The site on this Kribbella enzyme, a catechol 2,3-dioxygenase-like member of the lactoylglutathione lyase family, posed a problem of mixed charge. Arginines, a histidine and acidic side chains lay close together on a helix and its neighbouring strands, so a binder group attracted to one residue risked repulsion from the next.

Target sequence: MLVADSGVVEMKLEQVVVPVSDVDRARHFYRALGFRLDRDEVVDGFRVVQLTPPGSACSILVGTNLGSGRPGSSSCALRVADLEEACAELRGHGAALGPVRASRVGFSDPDGNEWLLVGG

Starting antibody Fv: VH: QVQLVQSGAEVKKPGASVKVSCKASGYTFTSYYMHWVRQAPGQGLEWMGYIYPGNGDTKYNEKFKGKATMTSDTSASTAYMELSSLRSDDTAVYYCARGYFDPVTDFAYWGQGTTVTVSS VL: DIVMTQSPSTLSASVGDRVTITCKASQSITIDLAWYQQKPGKAPKLLISDAKYPESGVPSRFSGSGSGTEFTLTISSLQPDDFATYFCQQIKKYPLTFGQGTKLEIK

The predicted pose of the binder on its target:
Amino acid sequence: MLVADSGVVEMKLEQVVVPVSDVDRARHFYRALGFRLDRDEVVDGFRVVQLTPPGSACSILVGTNLGSGRPGSSSCALRVADLEEACAELRGHGAALGPVRASRVGFSDPDGNEWLLVGG
Amino acid sequence: QVQLVQSGAEVKKPGASVKVSCKASGYTFTSYYMHWVRQAPGQGLEWMGYIYPGNGDTKYNEKFKGKATMTSDTSASTAYMELSSLRSDDTAVYYCARGYFDPVTDFAYWGQGTTVTVSS
Amino acid sequence: DIVMTQSPSTLSASVGDRVTITCKASQSITIDLAWYQQKPGKAPKLLISDAKYPESGVPSRFSGSGSGTEFTLTISSLQPDDFATYFCQQIKKYPLTFGQGTKLEIK
């Protein structure tokens, strides 16, 4: 039984598909950024890879025949406690970060899926 | 820059114990798993286990349970591995190695190795 | 345990040769494979992660391929600095395991 004081059923974002053209390349990229690899399996002939940002309850899925988006079509944001430290770490792992503006920094994965790092 | 600097070579008699240290610098010590790898003379590499300094969690290769004890001192950014009840077949080079944020990863950074020689 | 079997155990080659080292896993590891180079008296050096992605600073003559159970490290034109022992490692499941090594010697 759900007990919702606000009158709204509790919902938690569980997984988001990030469309990619090369699953192995995407898996490699996100692991290098520090995402935990939770699954990498073939189900009914389709590759499914689940990756979870550090400290996040929500995961991303990359794979074959997942969702209907074109490779590179997603846009997501990540909250980080210390933006300068996160940038230094991600650059050390090969991420091509844009300029820091208003406590925000953008980057893209190899397929062009966009990410925004938000400090604070 | 990430550096792992290990304690110096040790010569021990059978039945003694030894504690090898691995001092880390250039990264947030508590955020990455620290692994230990053994290489007996003229032999290949064997994974011994890890410690996660952020919470002290350890995992041991079953082969080394009871032989090795892994600890860390977060204030000193130093991991330790103690080998107990030494025998001559414990003679090896022992490496600390750092992976990424998750415990199942390859090792981009290695200490220089600590030679432990056990002879009567 | 996942057993990693390398072949050959020893390989003799000359500067300029193309060299191939094979690693087989006892069960599928998808692309959870790393390649390391180790010179005498030194720690292993990570060359290739996720089966085929070179680490920063690794010369372009090193390449990796494979998925599932069979993997290959290739050195396209052998240089004097490349004579070393090479190890594969699976990182799919515990215990993490290494191949027994391939010693690459000057002919």

All structures and binding effects described here were computed, and experiments would be needed to confirm them. Heavy- and light-chain residues carry the prefixes H: and L:, target residues carry none, and numbering is sequential along each chain.

In the starting model, the light chain covered the helix. L:Asp32 and L:Asp50 formed salt bridges with Arg27, L:Lys52 paired with Asp24, and L:Ile31 and L:Tyr53 packed alongside. CDR-H3 reached Arg31, Gly34, Arg36 and His93. This design served as the first lead.

Step 1 combined L:I31Y with L:Y53S and gave a much poorer predicted binder. In CDR-L1, L:Ile31 had rested against Asp24 and Arg27. In CDR-L2, L:Tyr53 had covered Asp24, Arg25 and His28 and hydrogen-bonded to the Arg25 backbone. The variant could not be placed reliably, so crowding by the new tyrosine and loss of the old ring's packing were both possible causes.

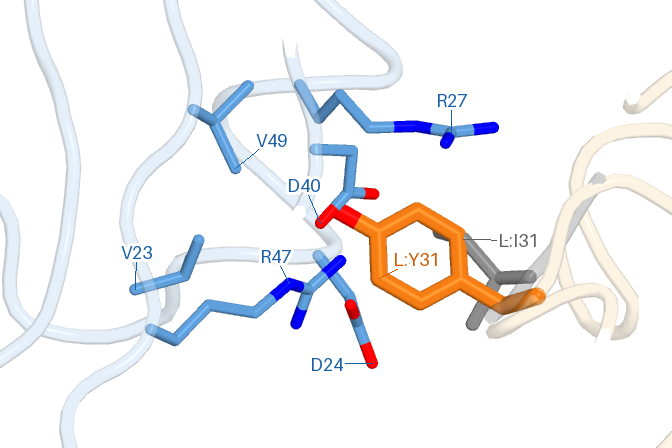
L:I31Y is overlaid on the earlier pose near Asp24, Arg27 and Asp40, with the old side chain gray, the new one orange and target residues blue. Here and below, any dashes link polar atoms that lie close in one sampled model; only those that persist from model to model count as bonds in the text.

In step 2, H:T28S and H:D102F made predicted affinity far lower. H:Thr28 in CDR-H1 had hydrogen-bonded to Glu85, while H:Asp102 in CDR-H3 had formed a salt bridge with Arg31 and leaned on Arg36. No dependable complex emerged. Serine retained a hydroxyl, making the exchange of a carboxylate for a bulky ring the likelier cause, although neither mutation was tested alone.

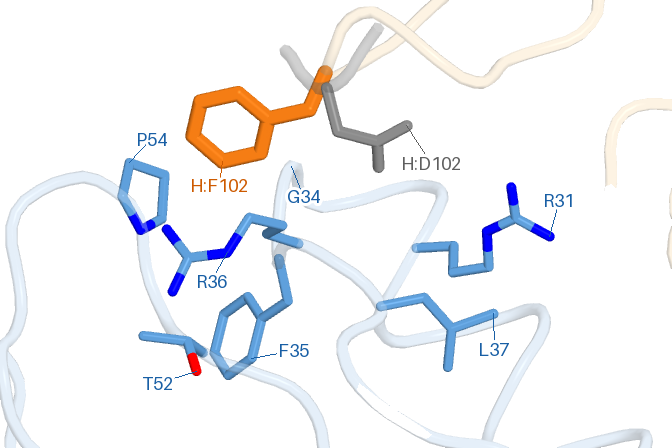
H:D102F is shown with Arg31, Gly34, Arg36 and Leu37.

Step 3, H:D102Q with L:D50W, was expected to yield a much weaker binder. Both mutations removed a partner for a target arginine: H:Asp102 for Arg31, and L:Asp50 in CDR-L2 for Arg27. L:Asp50 had also packed against and hydrogen-bonded to His28. The new binding geometry was uncertain, but tryptophan plausibly fitted this tight, polar spot poorly.

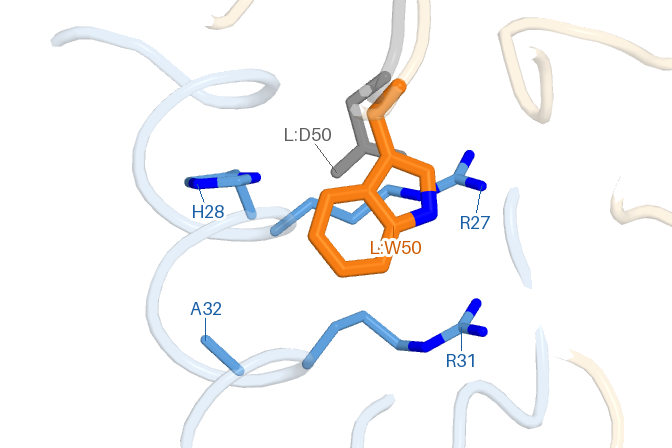
L:D50W appears beside Arg27, His28 and Arg31.

Step 4 introduced H:T105S and L:T30I, and the predicted effect was positive. H:Ser105 in CDR-H3 only grazed Arg31, as the threonine had. In CDR-L1, L:Ile30 gave up the threonine's hydrogen bond to Asp40 but still packed against it, and L:Asp32 no longer sat close to that residue's like charge. Relief of this repulsion may have outweighed an exposed hydrogen bond, for which water competes. Both mutations entered the current lead.

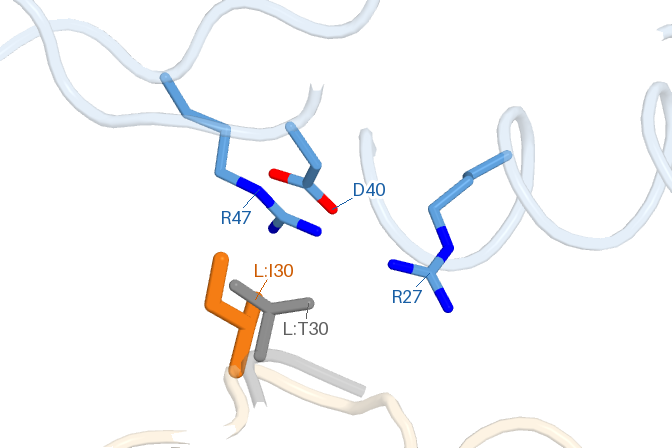
L:T30I is drawn with Arg27, Asp40 and Arg47.

With L:I31D and L:K52Y in step 5, the Fv was predicted to bind far more weakly than the current lead. The first mutation put a carboxylate where isoleucine had touched Asp24 and Arg27, and the second removed the CDR-L2 lysine that paired with Asp24. The model did not settle on a placement, but attraction to Asp24 had probably given way to repulsion.

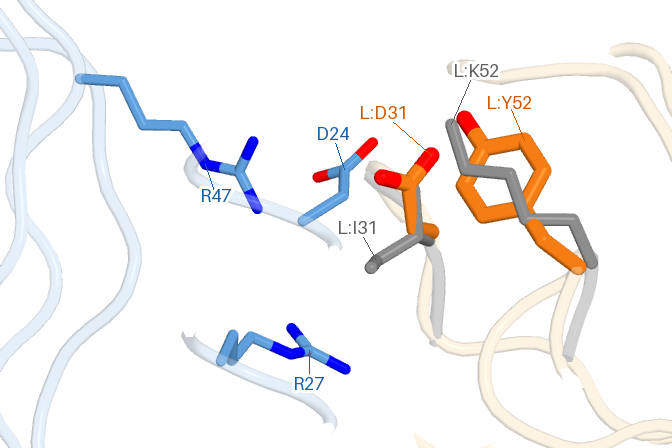
L:I31D and L:K52Y are superimposed on the earlier pose beside Asp24, Arg27 and Arg47.

Step 6 paired H:Y100K with H:D106E, both in CDR-H3, and produced a better predicted binder. In the current lead, H:Tyr100 had lain against Ala32, Gly34 and His93, hydrogen-bonding to His93 and the Ala32 backbone, whereas lysine found no lasting partner. H:Glu106, one methylene longer than the unengaged aspartate, formed a salt bridge with Arg31. That arginine lost its salt bridges to H:Asp102 and L:Asp32 and its hydrogen bond to the H:Val104 backbone. Glutamate may have offered better geometry, but with so much lost, the contacts did not fully explain the gain. Both mutations were carried forward.

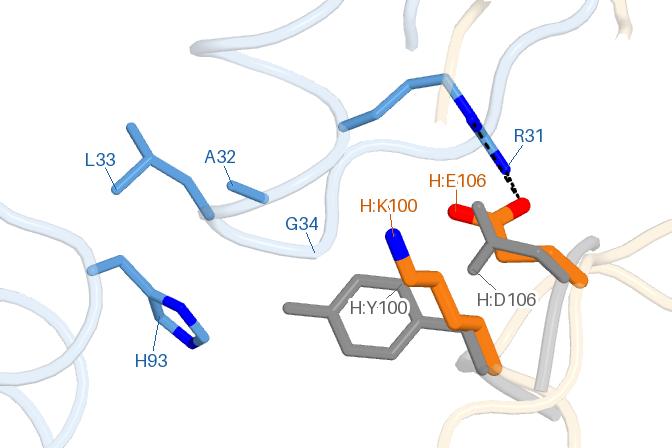
H:Y100K and H:D106E are shown with Arg31, Ala32, Gly34 and His93.

For H:D102V and L:I31N in step 7, the predicted effect was strongly negative. H:Asp102 had only brushed Arg36 in the current lead, while L:Ile31 still packed against Asp24 and Arg27. A polar amide may have been a poor substitute for that hydrocarbon surface. Without a trustworthy structure, an effect of valine on the CDR-H3 loop could not be excluded.

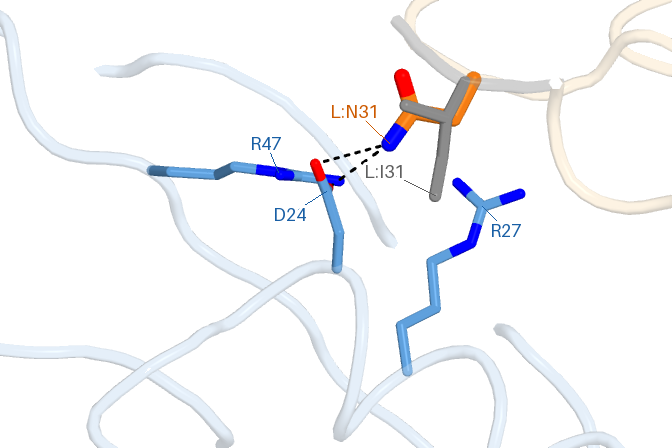
L:I31N appears with Asp24, Arg27 and Arg47.

Step 8 tested H:S105W with L:D32Y, and predicted affinity was much lower. H:Ser105 had lain at the edge of Arg31, and L:Asp32 in CDR-L1 had formed a salt bridge with Arg27. The new contacts could not be assigned, but large aromatic groups in place of these small residues may have crowded the arginines.

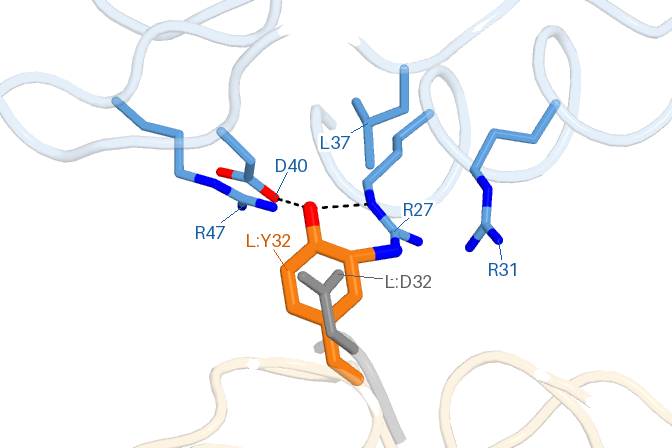
L:D32Y is drawn among Arg27, Arg31, Leu37 and Asp40.

The step 9 variant, carrying H:F101N and L:D32S, was predicted to bind more tightly. In CDR-H3, H:Phe101 had rested on Gly34, and asparagine instead hydrogen-bonded to its backbone, which glycine leaves unusually accessible. L:Ser32 held Arg27 through a hydrogen bond in place of the salt bridge. Further hydrogen bonds appeared from H:Tyr32 to Glu89 and from H:Asp102 to the Leu37 backbone. Together, the smaller polar residues seemed to let the loops seat better, and this variant became the current lead.

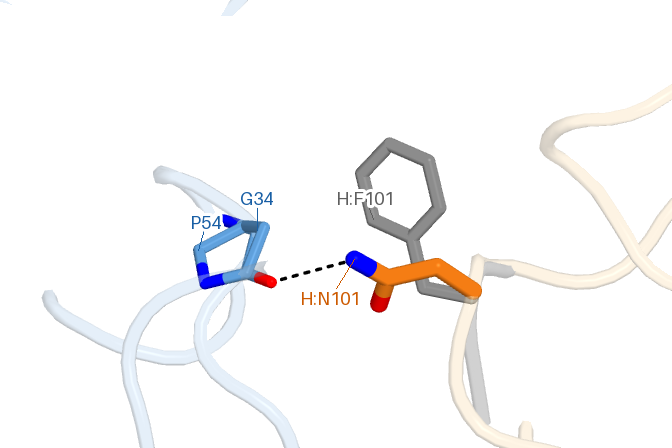
H:F101N is shown next to Gly34 and Pro54.

Step 10 brought in H:K100N and L:D50G, giving a far poorer predicted binder. H:Lys100 had by then sat near the like charge of Arg31, while L:Asp50 bridged both Arg27 and Arg31 and hydrogen-bonded to His28. No reliable arrangement was found. Losing this central carboxylate probably cost more than removing the lysine could repay.

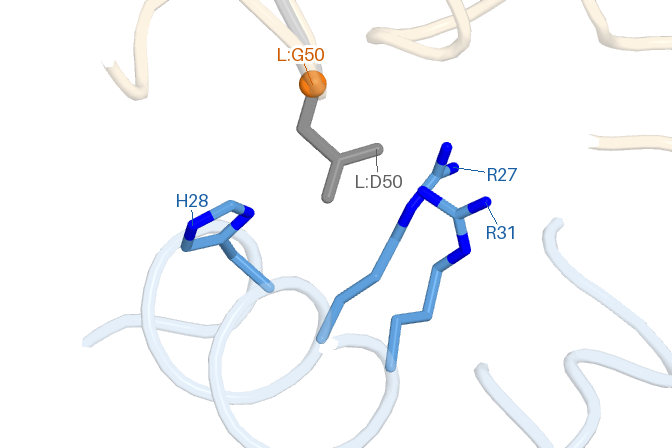
L:D50G is laid onto the earlier pose with Arg27, His28 and Arg31.

After L:I30V and L:Y53R in step 11, the design was expected to be a much weaker binder. L:Ile30 had packed against Asp40, Glu41 and Arg47, but the shorter valine scarcely reached Asp40 and Arg47. L:Arg53 stayed against Arg25 and His28 while losing the tyrosine's Asp24 contact and its hydrogen bond to the Arg25 backbone. L:Lys52 also lost its packing and salt bridge with Asp24. Both light-chain loops thus appeared to loosen.

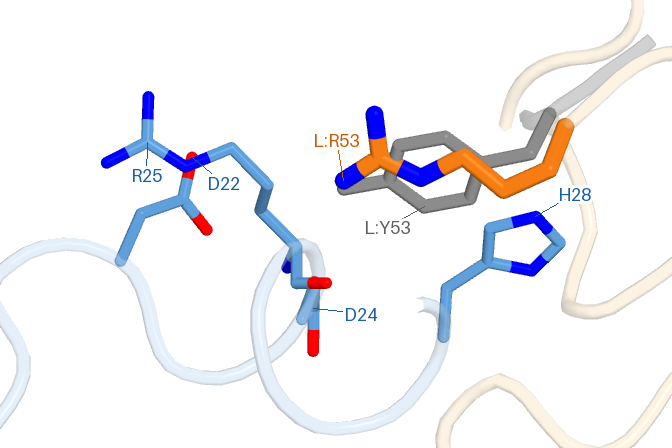
L:Y53R appears with Asp22, Asp24, Arg25 and His28.

Step 12 joined H:E106W to L:I31K, with a large negative predicted effect. Tryptophan lay against His28, Arg31 and Ala32 but forfeited the Arg31 salt bridge, and L:Lys31 touched Asp24 without retaining Arg27. L:Lys52 again released Asp24, and L:Ile30 left Glu41. New hydrogen bonds from H:Thr28 to Glu85 and from H:Lys100 to His93 and the Ala32 backbone apparently could not offset the lost ion pairs and packing.

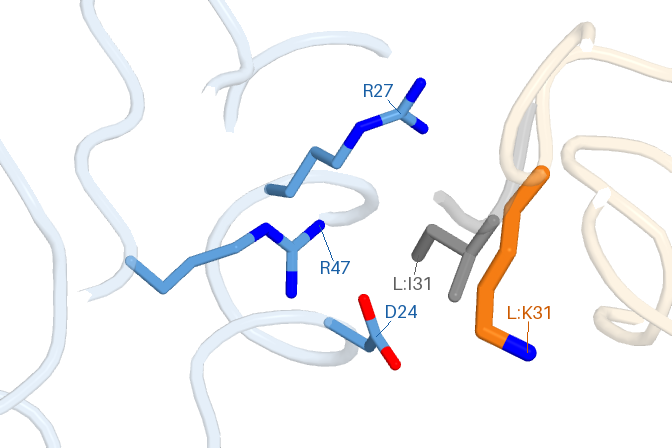
L:I31K is drawn beside Asp24, Arg27 and Arg47.

In step 13, L:I31E and L:D50Q left predicted affinity far lower. Glutamate brought negative charge to a position that had packed against Asp24, and glutamine could not reproduce the salt bridges of L:Asp50 to Arg27 and Arg31. Either could have been responsible, and the modelled complex was too uncertain to distinguish them.

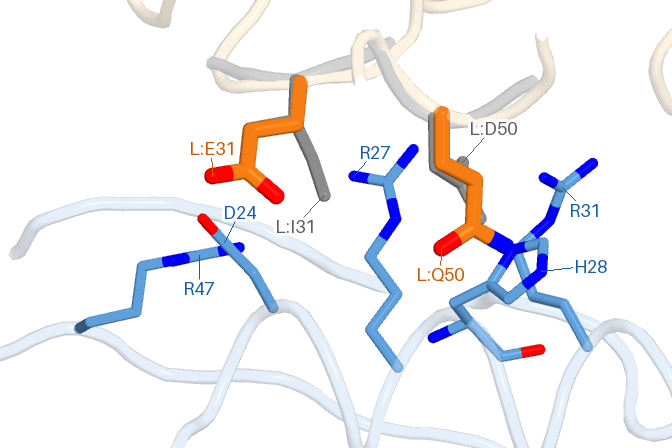
L:D50Q and L:I31E are overlaid on the earlier pose near Asp24, Arg27, His28 and Arg31.

Step 14 combined L:S49W with L:K92S, and predicted affinity was essentially unchanged. The framework residue L:Ser49 had hardly met His28, whereas tryptophan covered His28, Arg31 and Ala32. In CDR-L3, L:Ser92 lost the lysine's hydrogen bond to the Asp40 backbone, and elsewhere L:Lys52 no longer packed against Asp24. Gains and losses may have cancelled, and the current lead was retained.

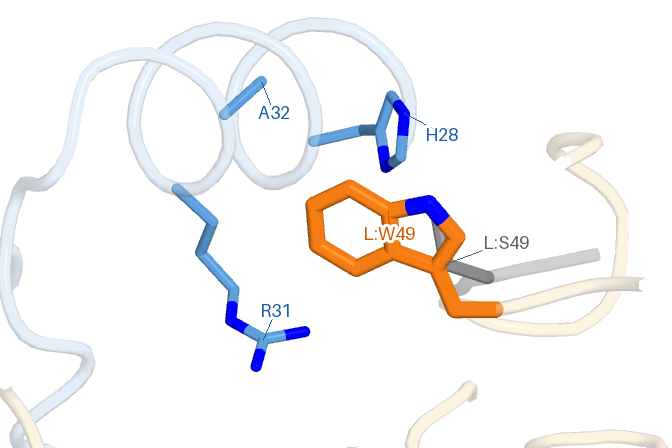
L:S49W is shown with His28, Arg31 and Ala32.

The best design overall came from step 9 and carried H:Y100K, H:F101N, H:T105S, H:D106E, L:T30I and L:D32S. It was a far better predicted binder than the starting Fv, with a confidently modelled interface.

Final sequence: VH: QVQLVQSGAEVKKPGASVKVSCKASGYTFTSYYMHWVRQAPGQGLEWMGYIYPGNGDTKYNEKFKGKATMTSDTSASTAYMELSSLRSDDTAVYYCARGKNDPVSEFAYWGQGTTVTVSS VL: DIVMTQSPSTLSASVGDRVTITCKASQSIIISLAWYQQKPGKAPKLLISDAKYPESGVPSRFSGSGSGTEFTLTISSLQPDDFATYFCQQIKKYPLTFGQGTKLEIK

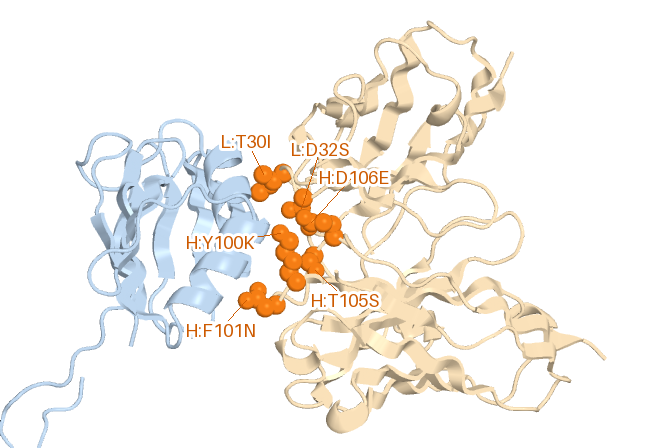
The final complex shows the target in pale blue and the binder in pale orange, with side chains that differ from the start as orange spheres.

For this target, the predictions favored well-placed charges around the helix: carboxylates at L:Asp50 for Arg27, His28 and Arg31 and at H:Glu106 for Arg31, and a cation at L:Lys52 for Asp24. Around these they favored aliphatic packing from L:Ile30 and L:Ile31 and the hydrogen-bonding ring of L:Tyr53. Compact polar side chains suited L:Ser32 beside Arg27, and H:Asn101 and H:Asp102 along the backbone of Gly34 and Leu37.

They disfavored variants that neutralized L:Asp50, put a charged, polar or aromatic residue in place of L:Ile31, replaced L:Tyr53 or H:Asp102, or broke the Asp24 salt bridge. New aromatic bulk in the loops facing Arg27 and Arg31 also accompanied weaker predicted binding, although tryptophan was tolerated in place of framework L:Ser49. Because every step changed two residues, these preferences for individual positions remained inferences.